Researcher: How does a nanobody grip a helical surface where greasy side chains sit among charged and polar ones? The target is a DUF3168 domain-containing protein from Paenibacillus.

Target sequence: MTITLLIMAIQKYLKEQLADDMLPVPSVLLGYLPQSDAGNPGYPVIKIRPAEGEGDSGQGQIQIKLQFGAQSEDDTGLIDMLNLMERVRILLLRKRVLEQKFVMDASWKMKLNEEHPAADWGGELTTTWVLPQIRPEVQI

Starting nanobody: QLQLVESGGGLVQAGGSLRLSCTASGSILGMGWFRQGPGKEREFVAYILVGSGFTYYADSVKGRFTISRDNAKNTLYLQMNSLKSEDTAVYYCAAIGLPSWRRRVWGKGTRVTVSS

Predicted complex (target, then binder):
């Protein structure tokens, strides 16, 4: 539930921030939903999914991976994807706190997929978020 | 409003080096180099994202070319080492400015000729 609320909050924020650009707005999808190949919504696309998490003392962190896709026969799609990744990284780092409770750590990791079909470009932004603290019912 | 000024092209012998420069006149999200050889279509060379510093290179130039940026001068550099005859091209600087992060601006180009 908490993790689902986090990825939905990221989706909402990015949809709002990217909506007023002059170009087609990227699709911002939750990565746990099935996607039909027959009805591919086209590019550019951002898929948001949780990855590894850990914690101690009732405080947890989770990695959220944002997977970027673009399609182009030339390098235009690659450049557009790289610029979108940078824009999204800046948006998240400036905001830092979503829903007054999910706090993004300042660390991030960006990489490109080195293996891909021609014209299909892929990249990934990994972010880390601090989850709300869970306190025991009985204090010591 | 975003303008790009390139310099540093010239004639060089194979195995030699050149350094290209590109100065931008506005806020930049990313900058890079493309090239067009004689009778060929324009192709990507290298790109750098200004905020993150992330770099990406075409396979044909990896290990030989280095892209870098001086943020204080808003200037992009391309260090080209171990030049080959197939590197002969007009090199174009390209940039993406804010707030229109999807619109590219191109420079006029600078010619690099690599002789045997």
């Amino acid at each position: 539930m908490t993790i689902t609320l986090l990825i939905m909050a990221i989706q909402k924020y990015l949809k709002e921030q990217l909506a007023d650009d002059m170009l087609p707005v990227p699709s911002v999808l939750l990565g746990y939903l099935p996607q039909s190949d027959a009805g591919n919504p086209g590019y550019p696309v951002i898929k948001i999914r949780p990855a590894e998490g850990e914690g101690d003392s009732g405080q947890g962190q989770i990695q959220i991976k944002l997977q970027f896709g673009a399609q182009s026969e030339d390098d235009t799609g690659l450049i557009d994807m790289l610029n979108l990744m940078e824009r999204v990284r800046i948006l998240l780092l400036r905001k830092r706190v979503l829903e007054q409770k999910f706090v993004m750590d300042a660390s991030w990791k960006m990489k490109l997929n080195e293996e891909h079909p021609a014209a299909d470009w892929g990249g990934e932004l990994t972010t880390t978020w601090v989850l709300p603290q869970i306190r025991p019912e009985v204090q010591i | 409003q975003l303008q790009l000024v390139e310099s540093g092209g010239g004639l060089v012998q194979a195995g030699g080096s050149l350094r290209l420069s590109c100065t931008a006149s506005g806020s930049i999200l990313g900058m890079g180099w493309f090239r067009q050889g004689p009778g060929k279509e324009r192709e990507f060379v290298a790109y750098i994202l200004v905020g993150s510093g992330f770099t990406y290179y075409a396979d044909s130039v990896k290990g030989r070319f280095t892209i870098s940026r001086d943020n204080a001068k808003n200037t992009l550099y391309l260090q080209m080492n171990s030049l080959k005859s197939e590197d002969t091209a007009v090199y174009y600087c390209a940039a993406i400015g804010l707030p229109s992060w999807r619109r590219r601006v191109w420079g006029k180009g600078t010619r690099v000729t690599v002789s045997s």

Modeller: It has to cover the nonpolar patches while leaving polar groups with partners or water. Every binding verdict here comes from a predicted interface, so structures and outcomes alike are computed, not measured. Numbering is sequential along each chain, with no antibody scheme. At the start, binder Tyr47, Ser52 and Arg104 make polar contacts with target Asn83, Glu86 and Asp80, respectively.

Researcher: What happens with binder Ser52 to Thr and Phe54 to Leu?

Modeller: Predicted affinity decreases sharply. Ser52 hydrogen-bonds to target Glu86, while Phe54 rests against target Leu82, Met110 and Leu112. The candidate has no reliable modelled placement, so I cannot say what replaces these contacts or which mutation is responsible.

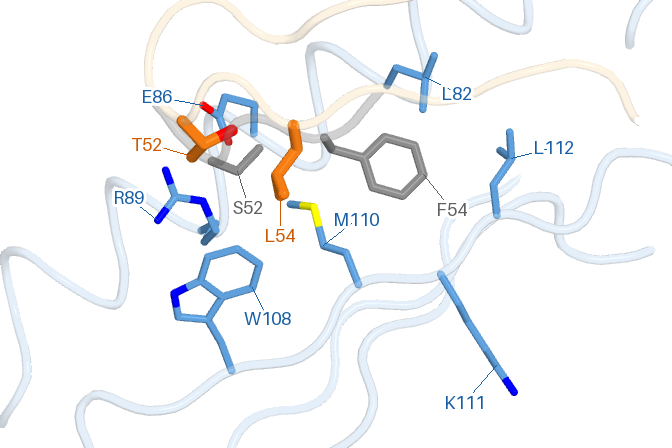
Binder Ser52 to Thr and Phe54 to Leu, with old side chains gray, new ones orange, and target residues including Glu86 and Met110 blue. In every panel, a dashed line is a polar contact in that particular model; the description keeps to bonds found in a majority of the models.

Researcher: And Gly51 to Leu with Pro99 to Arg?

Modeller: This candidate is predicted to bind more tightly and becomes the parent sequence. Binder position 51 trades a backbone hydrogen bond to target Glu86 for packing against target Ile90. Position 99 has no consistent target contact either way. The new nonpolar contact plausibly helps, though an indirect effect of Arg99 remains possible.

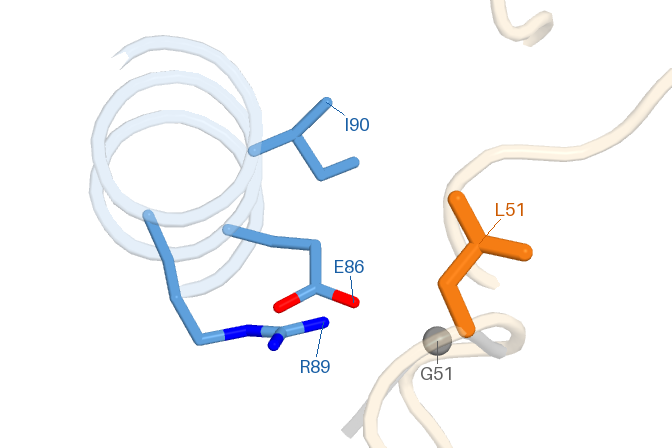
Binder Gly51 to Leu, with target Glu86, Arg89 and Ile90.

Researcher: What about Phe54 to Met and Arg102 to Leu?

Modeller: Predicted binding is much weaker. Met54 keeps contact with target Met110 and exchanges target Leu82 for Trp108. Arg102 lies against target Met22 and Leu23 and hydrogen-bonds to the latter's backbone, whereas Leu102 finds no steady partner. Losing that hold on the loop may be costly, but the mutations are not separated.

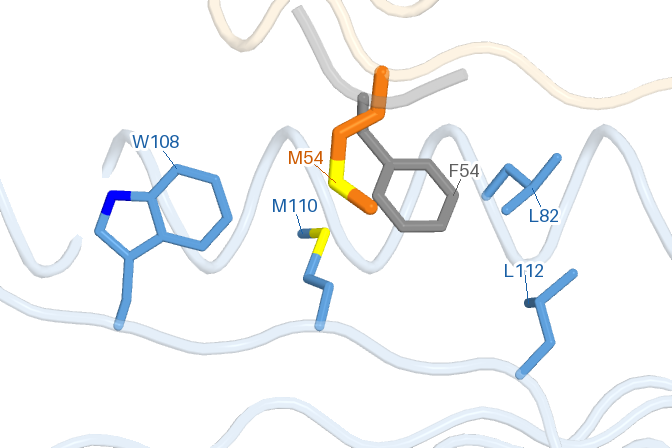
Binder Phe54 to Met, with target Leu82, Trp108, Met110 and Leu112.

Researcher: How does Leu51 to Glu with Trp101 to Tyr fare?

Modeller: Predicted affinity increases, and both mutations enter the parent sequence. Glu51 still touches target Ile90, probably through its methylene groups, and regains the backbone hydrogen bond to target Glu86. Where Trp101 touches target Met22 and Leu84, Tyr101 meets target Asp21, Met22 and Arg87. A smaller ring bearing a hydroxyl may suit those partly charged surroundings, although either mutation could supply the gain.

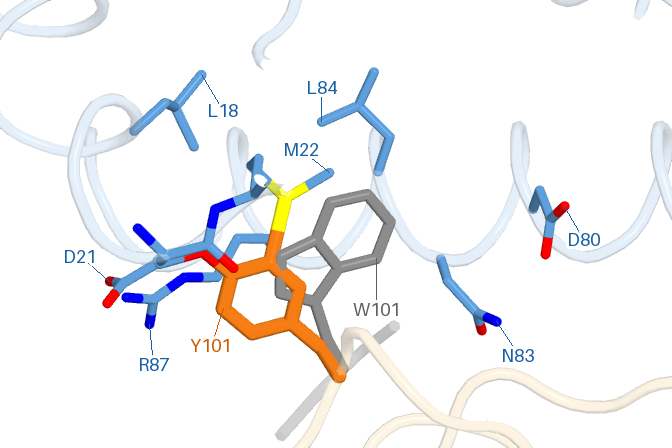
Binder Trp101 to Tyr, with target Asp21, Met22, Leu84 and Arg87.

Researcher: What comes of Glu51 to Lys and Tyr56 to Arg?

Modeller: That is a far poorer predicted binder. The local contacts do not explain it: position 51 keeps target Glu86 and Ile90, and position 56 keeps target Leu78 and Leu112. Elsewhere, binder Arg42 loses a salt bridge to target Asp75, and binder Phe34 loses packing. Added positive charge might be unfavorable, particularly near target Arg89.

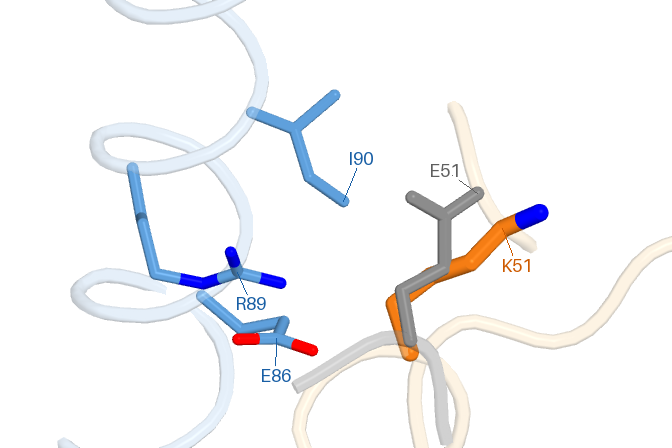
Binder Glu51 to Lys, with target Glu86, Arg89 and Ile90.

Researcher: And Ser52 to Lys together with Arg102 to Asn?

Modeller: The pair is predicted to weaken binding greatly. In the parent sequence, Ser52 bonds to target Glu86 and touches target Trp108, while Arg102 covers target Met22 and Leu23. Lysine may be too long for the former site, or asparagine too short for the latter, but no trustworthy structure emerges to check this.

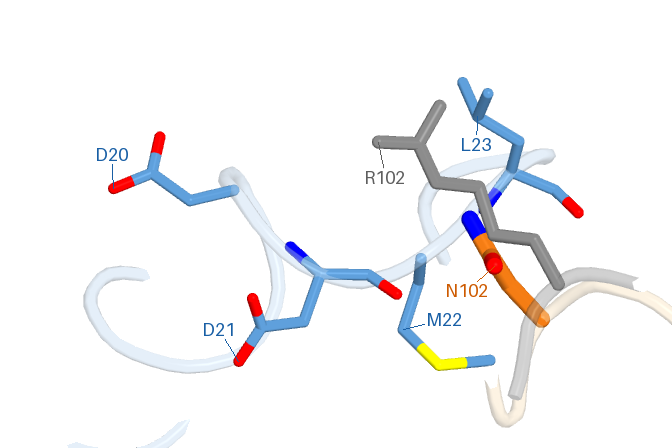
Binder Arg102 to Asn, with target Asp20, Asp21, Met22 and Leu23.

Researcher: What do Gly30 to Leu and Tyr101 to Glu do?

Modeller: Predicted affinity falls steeply, and the nanobody's position becomes uncertain. Gly30 only grazes target Asn83, so leucine might crowd that spot. Glutamate at 101 removes an aromatic surface from target Met22 and Arg87 and could repel target Asp21. Both explanations are inferences from the parent structure.

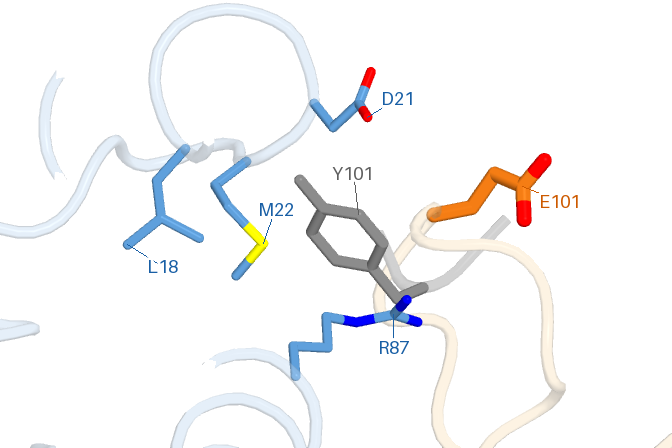
Binder Tyr101 to Glu, with target Leu18, Asp21, Met22 and Arg87.

Researcher: What about Phe54 to Leu with Ile96 to Ala?

Modeller: Predicted binding is stronger, making this the parent sequence. Leu54 keeps target Met110 and leaves target Leu82 and Leu112 for Trp108, while Ala96 only brushes target Asn83, which Ile96 packs against. Binder Tyr56 moves from target Leu78 to Leu82, and binder Tyr101 from target Asp21 and Met22 to Leu18 and Leu84. Smaller side chains may let the interface resettle. Leu54 also appears in the much weaker predicted binder carrying Thr52, so its companion mutation matters.

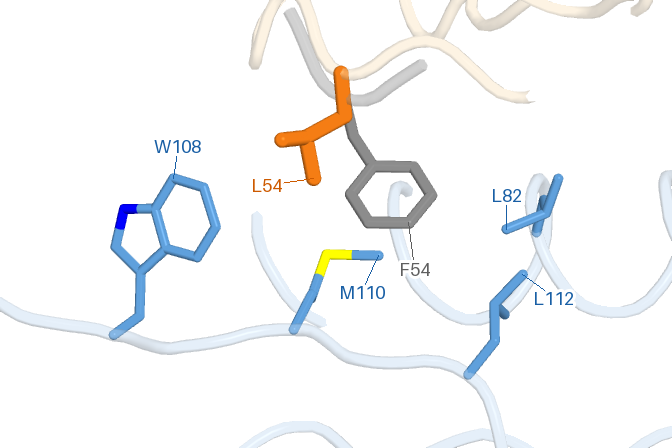
Binder Phe54 to Leu, with target Leu82, Trp108, Met110 and Leu112.

Researcher: And Glu51 to Gly with Tyr101 to Trp?

Modeller: Restoring these starting residues is predicted to weaken binding. Gly51 makes a backbone hydrogen bond to target Glu86 but gives up target Ile90. Trp101 keeps target Leu84 and Arg87 and adds Pro26 and Asn83, yet lacks tyrosine's packing against target Leu18 and its hydrogen bond to that residue's backbone. Either loss could outweigh the additions.

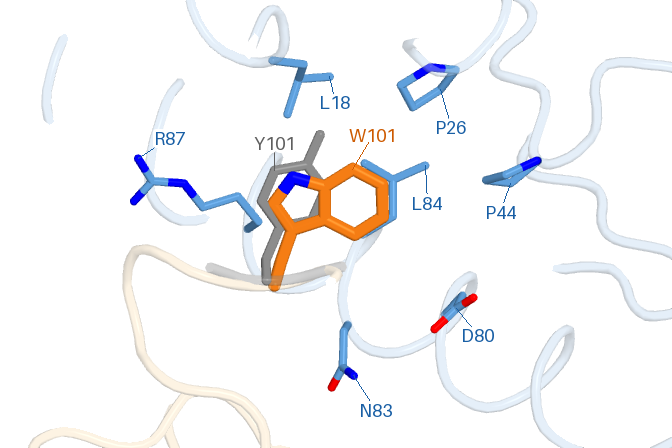
Binder Tyr101 to Trp, with target Leu18, Pro26, Leu84 and Arg87.

Researcher: How do Leu49 to Phe and Tyr56 to Trp fare?

Modeller: The candidate is predicted to bind more weakly. Both positions keep their partners, with Phe49 adding target Met110 and Trp56 adding target Met110 and Lys111. However, binder Ser52 loses its hydrogen bonds to target Glu86. The larger rings may gain packing at the expense of nearby polar geometry.

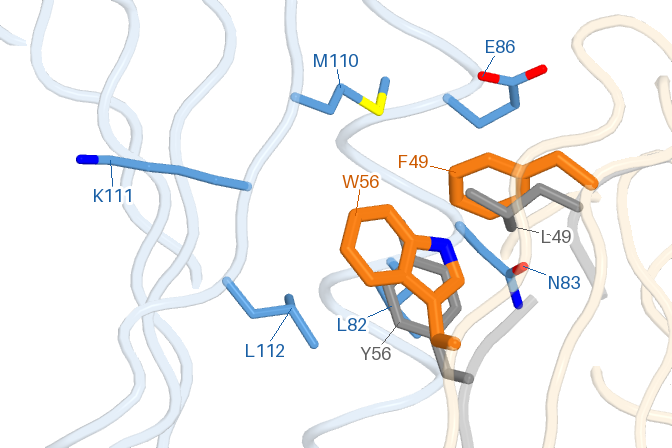
Binder Leu49 to Phe and Tyr56 to Trp, with target Leu82, Glu86, Met110 and Leu112.

Researcher: What follows from Ser52 to Pro and Arg103 to His?

Modeller: There is a large decrease in predicted affinity. Pro52 touches target Glu86 and Trp108, but has neither the hydroxyl nor the backbone NH that lets serine donate hydrogen bonds. Arg103 forms a salt bridge with target Asp20 and lies against target Met22 and Leu23, whereas His103 makes no lasting contact. Each mutation removes a polar anchor, so both may contribute.

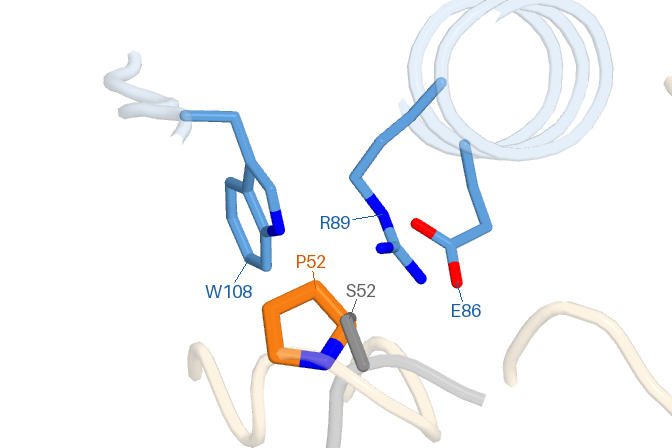
Binder Ser52 to Pro, with target Glu86, Arg89 and Trp108.

Researcher: And Tyr47 to Ile with Ser52 to Tyr?

Modeller: Predicted binding is far weaker, with no dependable arrangement of the complex. Tyr47 spans target Ile79, Leu82 and Asn83 and hydrogen-bonds to Asn83, which an isoleucine side chain cannot do. Tyrosine at 52 may also be too bulky for serine's place beside target Glu86 and Trp108.

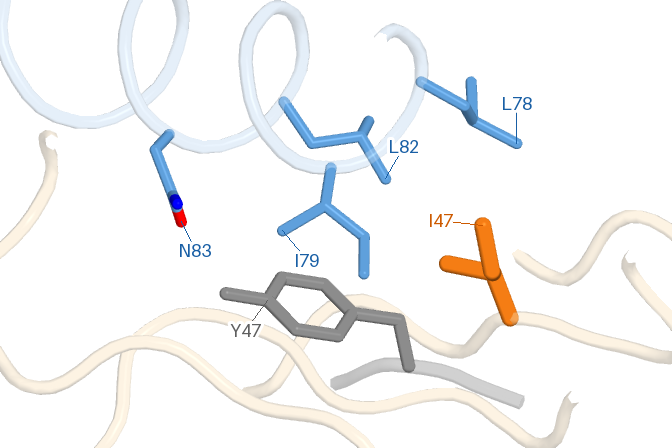
Binder Tyr47 to Ile, with target Leu78, Ile79, Leu82 and Asn83.

Researcher: What about Gly30 to Ser and Glu51 to Leu?

Modeller: This is a much poorer predicted binder. Ser30 turns a glancing contact with target Asn83 into a hydrogen bond, and Leu51 keeps target Ile90. Yet binder Phe34, Phe44 and Tyr47 lose packing against target Thr76, Ile79 and Asn83, respectively. Since an earlier parent sequence accommodates Leu51, I suspect Ser30 shifts the fit, though this pair cannot establish that.

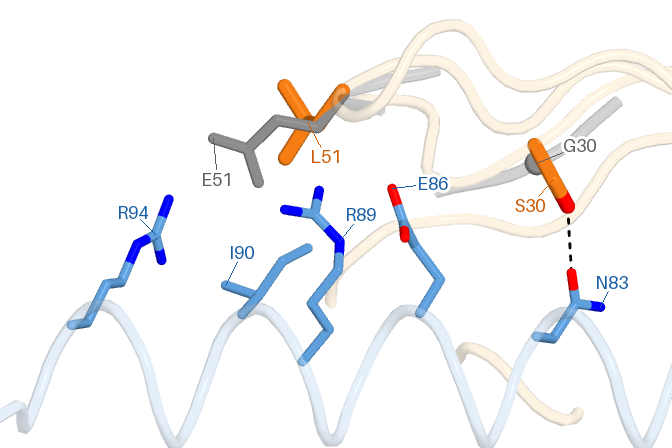
Binder Gly30 to Ser and Glu51 to Leu, with target Asn83, Glu86 and Ile90.

Researcher: How does Leu49 to Tyr with Arg104 to His compare?

Modeller: Predicted affinity decreases greatly, and the new contacts cannot be placed reliably. Leu49 fits against target Leu82 and Glu86, where tyrosine may be too large. Arg104 touches target Thr76 and Ile79 and pairs with target Asp80, a salt bridge that the shorter, mostly neutral histidine is unlikely to preserve.

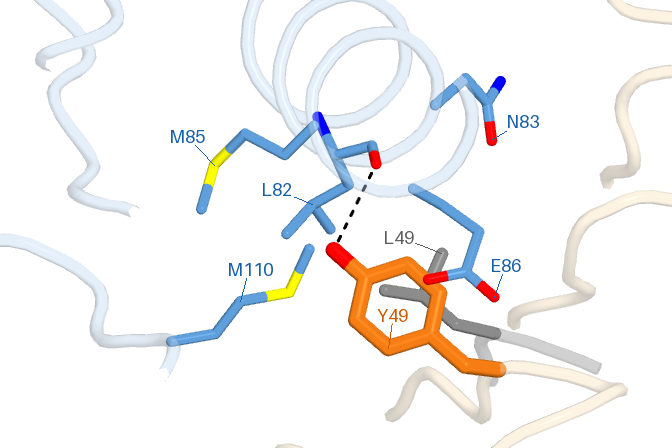
Binder Leu49 to Tyr, with target Leu82, Met85, Glu86 and Met110.

Researcher: And Leu49 to Phe with Tyr101 to Leu?

Modeller: The candidate is predicted to bind much more weakly. Phe49 again adds target Met110. Leu101 keeps target Arg87 but exchanges target Leu18 and Leu84 for Met22 and Asn83, losing tyrosine's hydrogen bond. Binder Arg102 also loses its bond to the backbone of target Pro24. The drop exceeds that of the other Phe49 candidate, which suggests a cost at 101 without isolating it.

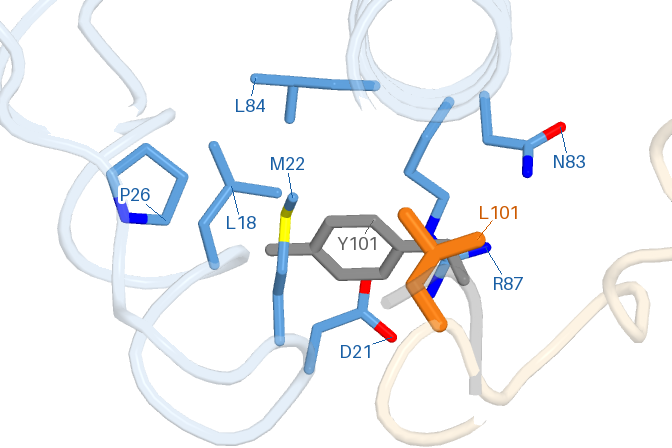
Binder Tyr101 to Leu, with target Leu18, Met22, Leu84 and Arg87.

Researcher: What happens with Gly30 to Leu and Arg104 to Phe?

Modeller: Together they are predicted to weaken binding severely, leaving no credible bound structure. Phenylalanine cannot replace arginine's salt bridge to target Asp80, and leucine may obstruct glycine's close approach to target Asn83. Their separate effects are unknown.

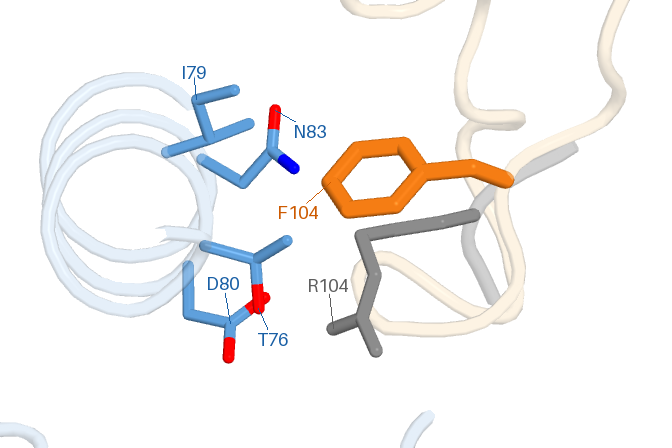
Binder Arg104 to Phe, with target Thr76, Ile79, Asp80 and Asn83.

Researcher: Which design is best overall?

Modeller: It is the parent sequence that combines Gly51 to Glu, Phe54 to Leu, Ile96 to Ala, Pro99 to Arg and Trp101 to Tyr. It is a far better predicted binder than the start, with a confidently modelled interface.

Final sequence: QLQLVESGGGLVQAGGSLRLSCTASGSILGMGWFRQGPGKEREFVAYILVESGLTYYADSVKGRFTISRDNAKNTLYLQMNSLKSEDTAVYYCAAAGLRSYRRRVWGKGTRVTVSS

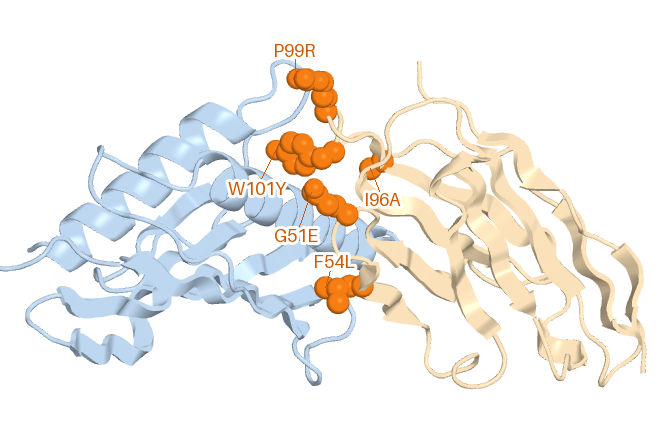
The final complex, with the target pale blue, the binder pale orange, and side chains that differ from the start as orange spheres.

Researcher: So what does this target want from a binder?

Modeller: The predictions favor nonpolar cover for target Leu78, Ile79 and Leu82, supplied by binder Phe34, Phe44, Tyr47, Leu49 and Tyr56, with binder Leu54 against target Trp108 and Met110. Along the helix, they favor binder Tyr47 bonding to target Asn83, a small hydrogen-bond donor at binder 52 for target Glu86, and binder Arg104 for target Asp80. Binder Glu51 reaches target Ile90. Binder Tyr101 and Arg102 offer hydrogen bonds to the target backbone at Leu18 and Pro24, while binder Arg103 pairs with target Asp20.

In the binder, they disfavor replacing Gly30, Ser52 or the arginines at 102 to 104, putting rings at 49, losing the ring at 101, and making 51 and 56 both positive. Because the mutations come in pairs, each preference is an inference. Extra contacts do not ensure stronger predicted binding when existing hydrogen bonds or packing are lost.